The binder, a nanobody, covered a patch of β-strands and adjoining loops on R07B1.6, an uncharacterized protein from Caenorhabditis elegans. This surface mixed hydrophobic side chains with polar groups available for hydrogen bonding.

Target sequence: MHLFFAHILAVSIVVRITDSCAATSGTTTTTIAPTTCTTCTTDLIGIVTGNDGDMTPTSAITADANGCSVITYTCERTPVVATDVVLITFYSDSQNPTDVGTENGVGTANVVMNCVNGQWVKEGIVINDVECQIIT

Starting nanobody: QVQLVETGGGLVQPGGSLRLSCAASGFTFSRAIMGWARQVPGKGLEWVSRIFTDGFSLYQDSVKGRFTISRDNAKSTVYLQMNSLKPEDTAVYYCAKEGFGGRRRENLWGQGTQVTVSS

In silico complex, binder last:
């Protein structure tokens, strides 16, 4: 009888785990980053050139609080010219741009993308190209 | 297909004000850089103002402080408020959708609206 009550407490713990497993169809809880969110590299992003004001941005990969990769592209002259109007354009496909996004700044601009399933993602869009421009 | 329709032009005395509107369709307006250009009589086409997707705005020096560009993404409309108008502002004003990545060959223009500043 006493061992049966101890098994009931263990069953309660299993039921909690089972509820998390039953939620796997729509809810996932994890304390570690999935490996597919750490596999993204800068090679996945093409740098667009050839338009007026184009320059090469710098990039850095860091980790978010969950250990997933984050890339930051920075567009600025070296040294920073505080009066520059700076534009970063990010594309799914720079050769057939139908949906694009931009970030702008004075002196500098940045864009941040998250690694999701081995791809860089911004605002729900897979990003494959970046363009950095000084606008005069 | 992309359409840009300008309205609000007309004849105004020096020092007067006009507000131009451009109704846009056929593209994702909230993701486009929009602008105004003008064709001054006897001169080429010159840009006047640009507005970025977040509302950041640029102006030609000759209109800075007098003109204000704005956008309403819910209405797919861009505006140009023109104050303290001068005879030199007389032109056909065109709404512009910029080509992505600043590709000028992909810029699209409306049919224009005449602004005449004259006593």
């Amino acid at each position: 009888m006493h061992l049966f009550f101890a098994h009931i407490l263990a069953v309660s713990i299993v039921v909690r785990i089972t509820d998390s497993c039953a939620a796997t169809s729509g809810t996932t809880t994890t304390t570690i980053a999935p490996t597919t969110c750490t596999t993204c590299t800068t090679d996945l992003i093409g740098i667009v050139t050839g338009n007026d004001g184009d320059m090469t941005p710098t990039s850095a990969i860091t980790a978010d609080a969950n250990g997933c990769s984050v890339i930051t592209y920075t567009c600025e002259r070296t040294p920073v010219v505080a009066t520059d109007v700076v534009l970063i354009t990010f594309y799914s496909d720079s050769q057939n741009p139908t949906d694009v996004g931009t970030e702008n700044g004075v002196g500098t601009a940045n864009v941040v993308m998250n690694c999701v399933n081995g791809q860089w993602v911004k605002e729900g869009i897979v990003i494959n190209d970046v363009e950095c421009q000084i606008i005069t | 297909q992309v359409q840009l329709v300008e309205t609000g032009g007309g004849l105004v005395q020096p020092g007067g004000s006009l507000r131009l509107s451009c109704a846009a369709s056929g593209f994702t307006f909230s993701r486009a850089i929009m602008g105004w250009a003008r064709q001054v009589p006897g001169k080429g086409l010159e840009w006047v103002s640009r507005i970025f997707t977040d509302g950041f705005s640029l102006y030609q020096d000759s209109v800075k402080g007098r003109f204000t560009i704005s956008r309403d993404n819910a209405k797919s409309t861009v505006y140009l408020q023109m104050n303290s108008l001068k005879p030199e502002d007389t032109a056909v004003y065109y709404c512009a959708k910029e080509g992505f990545g600043g590709r000028r060959r992909e810029n699209l223009w409306g049919q224009g609206t005449q602004v005449t500043v004259s006593s």

Residues are numbered sequentially along each chain, without an antibody numbering scheme. At the start, the binder's CDR2 lay against target V85, L87, N104 and V106, while CDR3 reached target N51, Y91, S94, P97 and V100. All structures and binding effects described here were computed, and none was measured. Each trial altered the best design so far, called the template.

## Trial 1: positions 55, 106 and 107

Replacing G with D at position 55, E with R at position 106 and N with P at position 107 improved predicted binding. None of these residues, the first in CDR2 and the others in CDR3, touched the target consistently before or after. The contacts therefore did not explain the gain, and no single replacement could take the credit. All three entered the template.

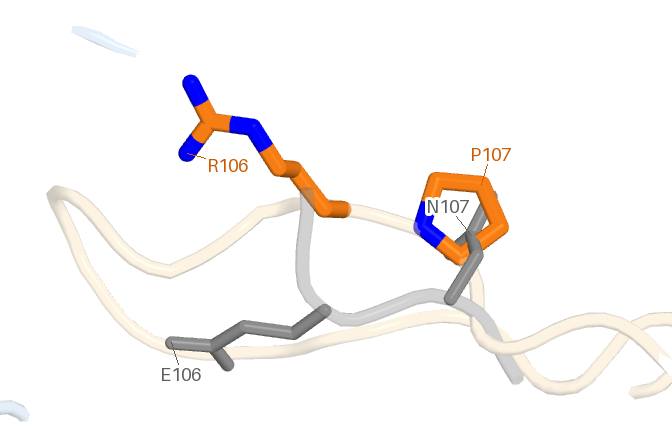
E to R at position 106 and N to P at position 107, with old side chains gray and new ones orange; target residues, blue in close-ups, are too distant to appear here. Only one of the repeated predictions is pictured each time, with dashes for its possible hydrogen bonds; the description keeps to bonds found in a majority of the models.

## Trial 2: position 102

The variant with G to S at position 102 was predicted to bind about as well as the template. In CDR3, the glycine backbone had hydrogen-bonded to target N51. Serine instead rested against target S94 and made a backbone-to-backbone bond with it, apparently an even exchange. The template kept glycine.

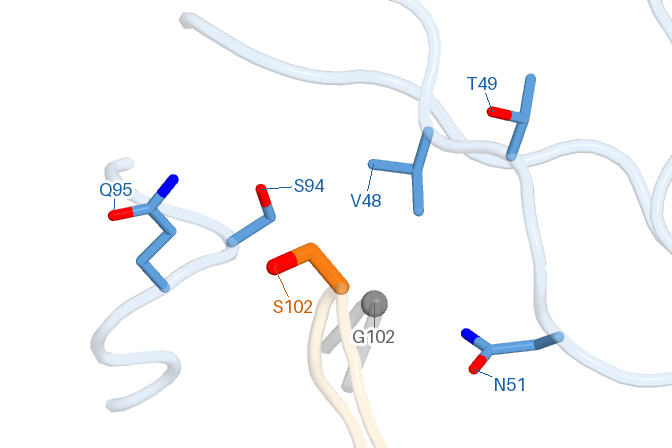
G to S at position 102, with target V48, T49, N51, S94 and Q95.

## Trial 3: position 104

With R to G at position 104, predicted binding fell. Neither residue held a lasting contact from this CDR3 position, yet the binder shifted. Its K97 gained a salt bridge to target D99, and its F100 exchanged target T89, V100 and T102 for L87 and I135. Glycine's flexibility may have let the loop settle less favorably. The replacement was dropped.

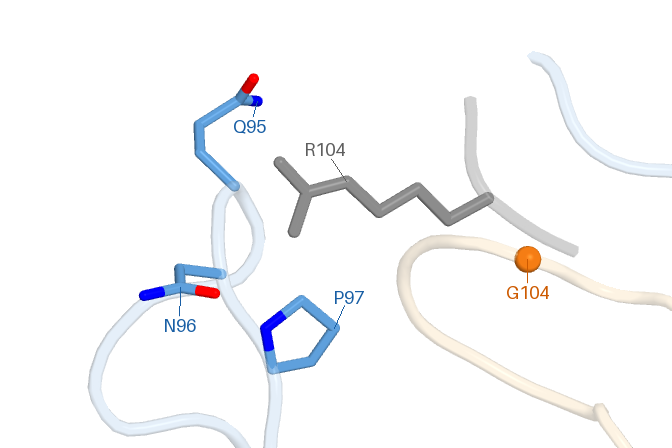
R to G at position 104, with target Q95, N96 and P97.

## Trial 4: positions 52, 53 and 103

The binder with F to H at position 52, T to N at position 53 and R to T at position 103 was a far weaker predicted hit than the template. In CDR2, F52 had pressed against target V85, L87 and N104. T53 had only grazed target T102, as CDR3's R103 had target Q95. The variant could not be placed reliably and was discarded. Putting polar histidine against a largely hydrophobic patch was a plausible cause, but was not tested alone.

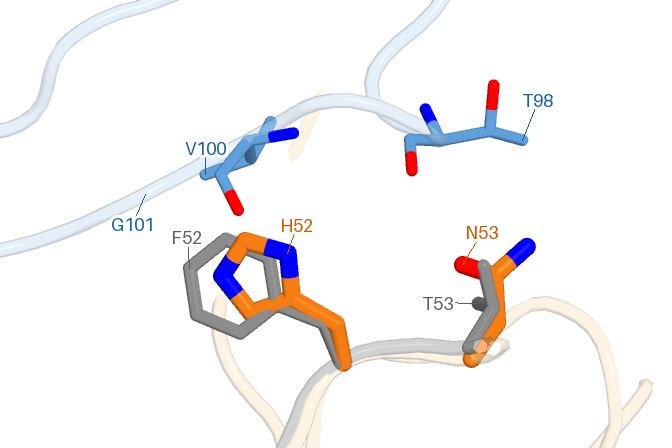
F to H at position 52 and T to N at position 53, with the old binder overlaid on the new pose, near target T98, V100 and G101.

## Trial 5: position 31

R to M at position 31 seemed to diminish predicted affinity greatly. In the template, this CDR1 arginine hydrogen-bonded to the backbone of target V100 and formed a salt bridge with target E123. Methionine offered length but neither a charge nor a side-chain hydrogen-bond donor, which may explain why no dependable binding arrangement emerged. Arginine stayed.

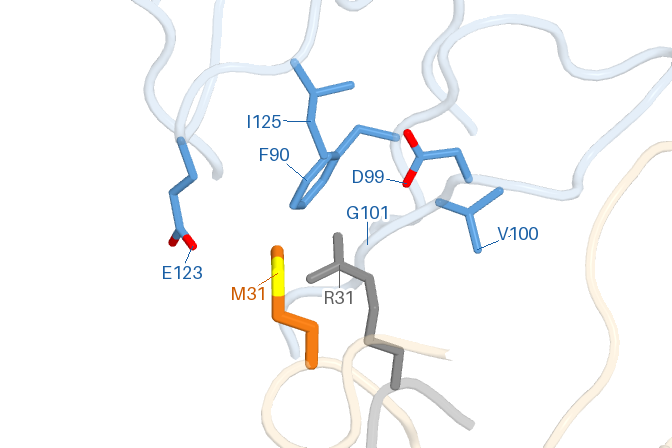
R to M at position 31, with target D99, V100, E123 and I125.

## Trial 6: position 31

The variant with R to V at position 31 was predicted to associate far less readily than the template. Short, nonpolar valine could reproduce neither of arginine's links to target V100 and E123, and the binder's placement was again uncertain. Together, the two replacements suggested that hydrophobic bulk could not stand in for arginine, which was retained.

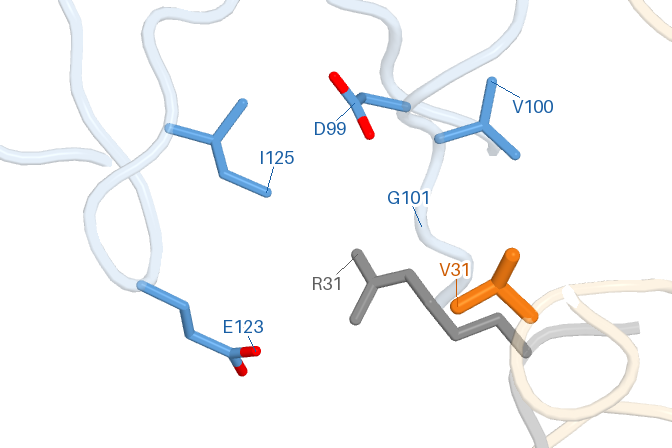
R to V at position 31, with target D99, V100, E123 and I125.

## Trial 7: position 104

R to N at position 104 improved predicted binding greatly. Where arginine had made no stable contact, the asparagine's backbone hydrogen-bonded to target N51 and to the backbone of target G50. The backbone of binder R105 also bonded to N51, although binder R31 lost its salt bridge to target E123. Because the new bonds came from the main chain, asparagine probably helped by favoring a CDR3 shape that fitted this target loop. The variant became the template.

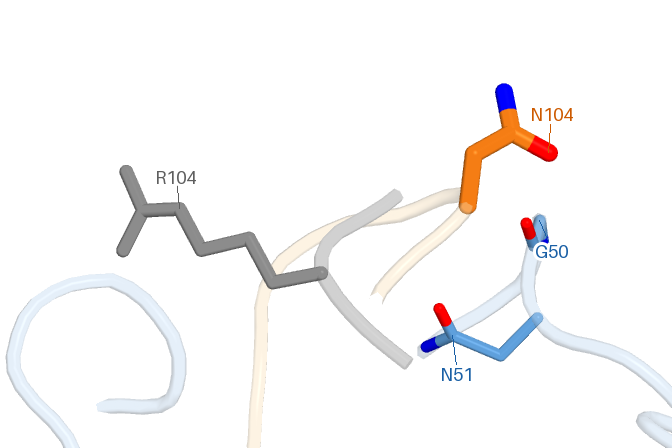
R to N at position 104, with the old binder overlaid on the new pose, near target G50 and N51.

## Trial 8: position 100

Built from the new template, the variant with F to E at position 100 was by far the weaker predicted binder. The CDR3 phenylalanine had nestled among target T89, Y91, P97, V100 and T102. Glutamate gave no trustworthy pose, probably because the ring's packing was lost and a charge is costly to bury. Phenylalanine stayed.

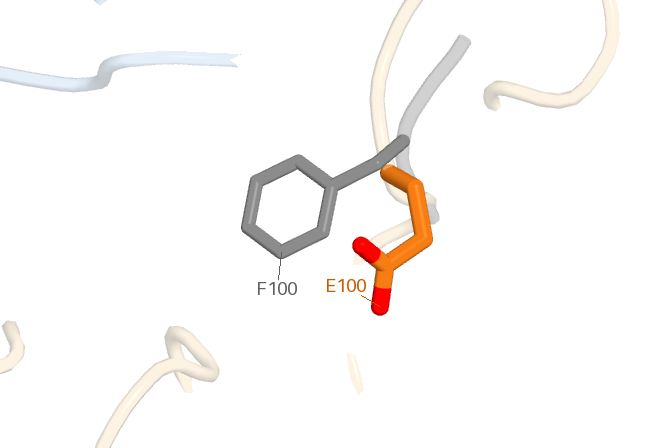
F to E at position 100, with the old binder overlaid on the new pose and no target residue near enough to show.

## Trial 9: position 102

With G to S at position 102, predicted binding this time fell sharply. The backbone bond to target N51 survived, but contacts changed elsewhere. Binder R50, F52 and F56 lost their holds on target T136, I135 and V85, respectively, while binder F56 and F100 picked up other partners. The same replacement had been neutral in trial 2, so the loop carrying binder N104 may have depended more on glycine's flexibility. The template was unchanged.

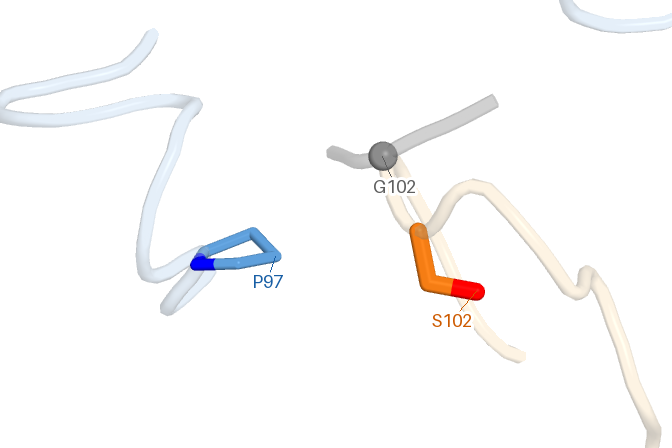
G to S at position 102, with target P97.

## Trial 10: positions 56, 100 and 103

Combining F to T at position 56, F to I at position 100 and R to N at position 103 gave a far weaker predicted hit. Binder F56 had covered target V85 and V106, F100 had filled the site around target Y91, and R103 had leaned on target G50. No convincing complex emerged, and the variant was set aside. The loss of both aromatic rings was a likely cause, though the individual effects could not be separated.

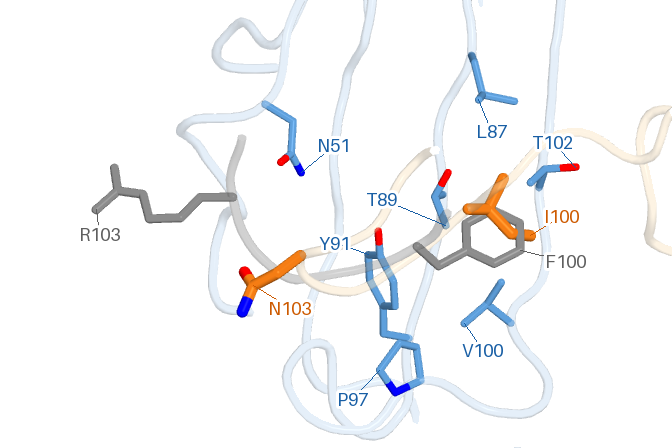
F to I at position 100 and R to N at position 103, with target N51, T89, Y91, P97 and V100.

## Trial 11: position 106

R to E at position 106, which restored the starting residue, appeared to diminish predicted affinity. By now this CDR3 arginine formed a salt bridge with target D52, whereas glutamate, sharing the aspartate's charge, found no steady partner. Among other shifts, binder F56 lost target V85 and binder F100 lost target Y91. The result suggested that positive charge was useful here, at least in this template, and arginine was kept.

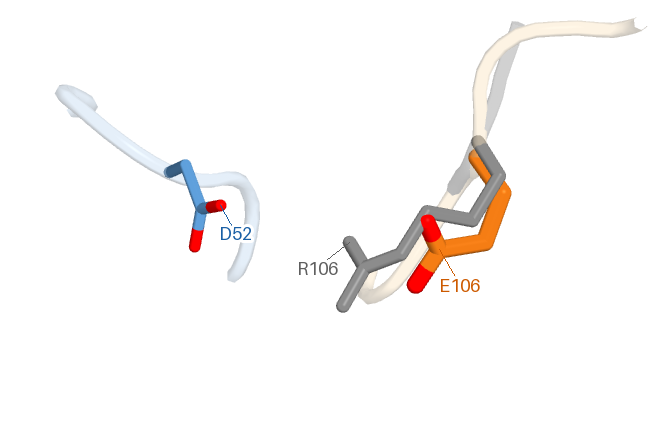
R to E at position 106, with target D52.

## Trial 12: position 101

The variant with G to L at position 101 was expected to associate far less readily than the template. This CDR3 glycine had hydrogen-bonded through its backbone to target N51 and Y91. With leucine, the binder had no well-defined position, perhaps because so close an approach left no room for a bulky side chain. Glycine stayed.

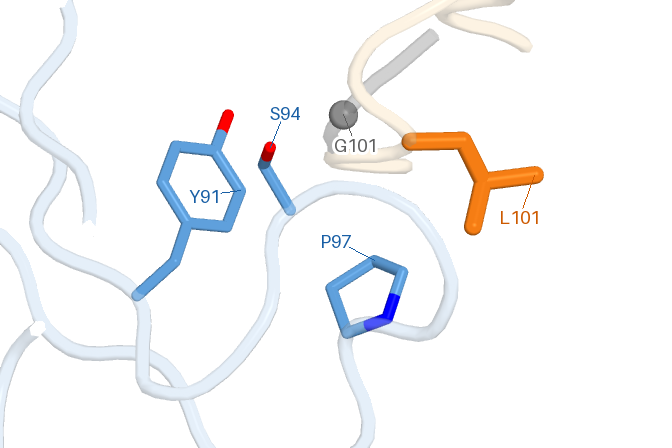
G to L at position 101, with target Y91, S94 and P97.

## Trial 13: position 104

N to T at position 104 impaired predicted binding. The backbone bonds to target G50 and N51 disappeared, as did contacts of binder R50, F52 and F100 with target T136, I135 and P97. Binder R31 regained its salt bridge to target E123, but this did not compensate. Threonine is polar too, yet its β-branching may have disfavored the backbone shape that asparagine allowed. The template kept asparagine.

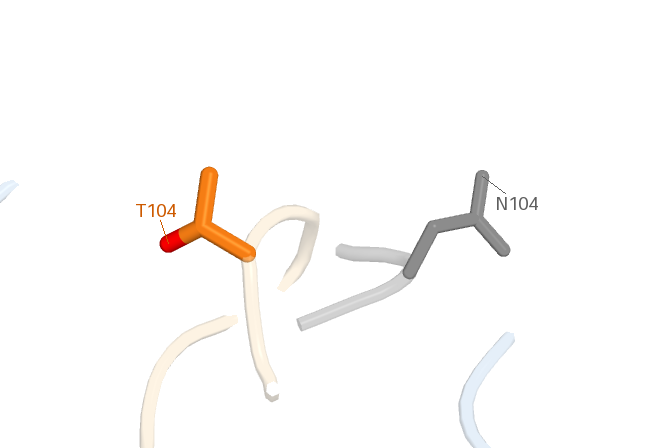
N to T at position 104, with the old binder overlaid on the new pose and no target residue near enough to show.

## Trial 14: position 103

The variant with R to S at position 103 was predicted to be neither clearly stronger nor weaker than the template. Both residues lay against target G50, suggesting that this CDR3 contact needed neither arginine's length nor its charge. The template was unchanged.

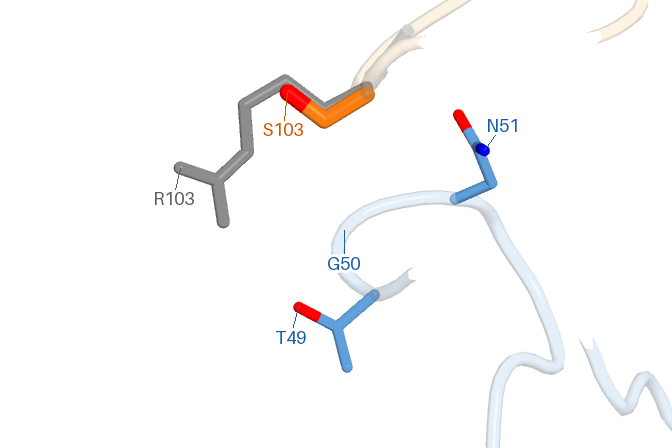
R to S at position 103, with target T49, G50 and N51.

## Trial 15: position 58

With L to M at position 58, predicted binding rose. Leucine at this CDR2 position had touched only target V85. Methionine kept that contact and also reached target I135 and T136, probably because its longer, unbranched side chain could extend across the hydrophobic surface. The replacement was carried forward.

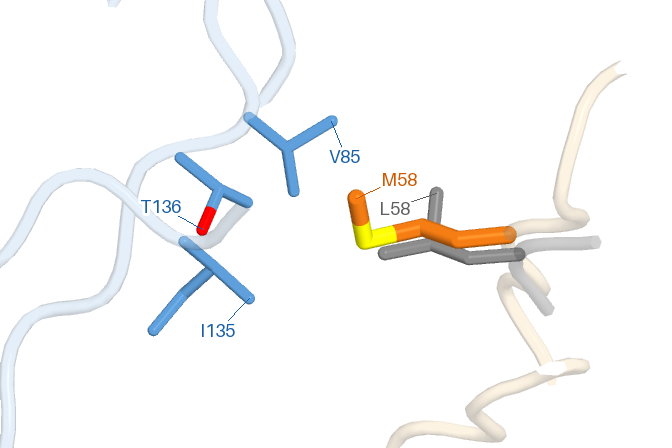
L to M at position 58, with target V85, I135 and T136.

## The final design and what the target favors

The best design came from trial 15 and was predicted to bind far better than the starting nanobody, with a confidently modelled interface. It carried G to D at position 55, L to M at position 58, R to N at position 104, E to R at position 106 and N to P at position 107.

Final nanobody: QVQLVETGGGLVQPGGSLRLSCAASGFTFSRAIMGWARQVPGKGLEWVSRIFTDDFSMYQDSVKGRFTISRDNAKSTVYLQMNSLKPEDTAVYYCAKEGFGGRNRRPLWGQGTQVTVSS

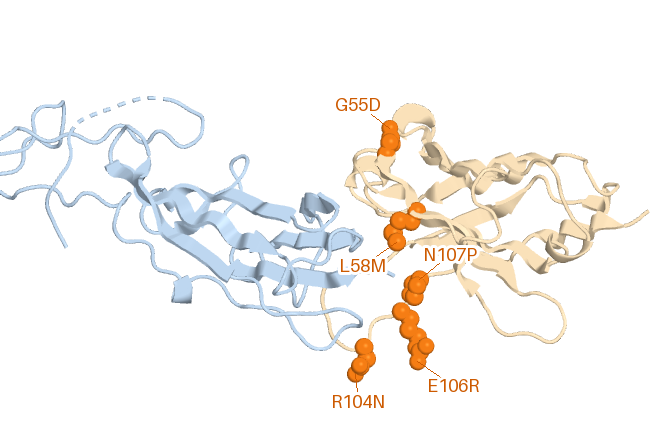
The whole final complex, with the target pale blue, the binder pale orange and side chains that differ from the start as orange spheres.

The predictions favored hydrophobic coverage of the target's strands. Binder F52, F56 and M58 covered the patch around target V85, L87, V106 and I135, and the aromatic ring of binder F100 sat among target Y91, P97 and V100. The phenylalanines at 52 and 56 were changed only alongside other residues, so their individual importance was less certain.

Against target G50 and N51, the predictions favored a CDR3 able to hydrogen-bond through its backbone, with glycine at binder positions 101 and 102 and asparagine at 104. They also favored arginine at binder positions 31 and 106, near acidic target residues. R31 paired with target D99 in the final model, although the salt bridges varied between designs. Binder position 103 tolerated serine.

The changes to avoid, by these predictions, were a nonpolar residue at binder position 31, a negative charge at 100 or 106, added bulk at 101, serine at 102 once asparagine occupied 104, and glycine or threonine at 104.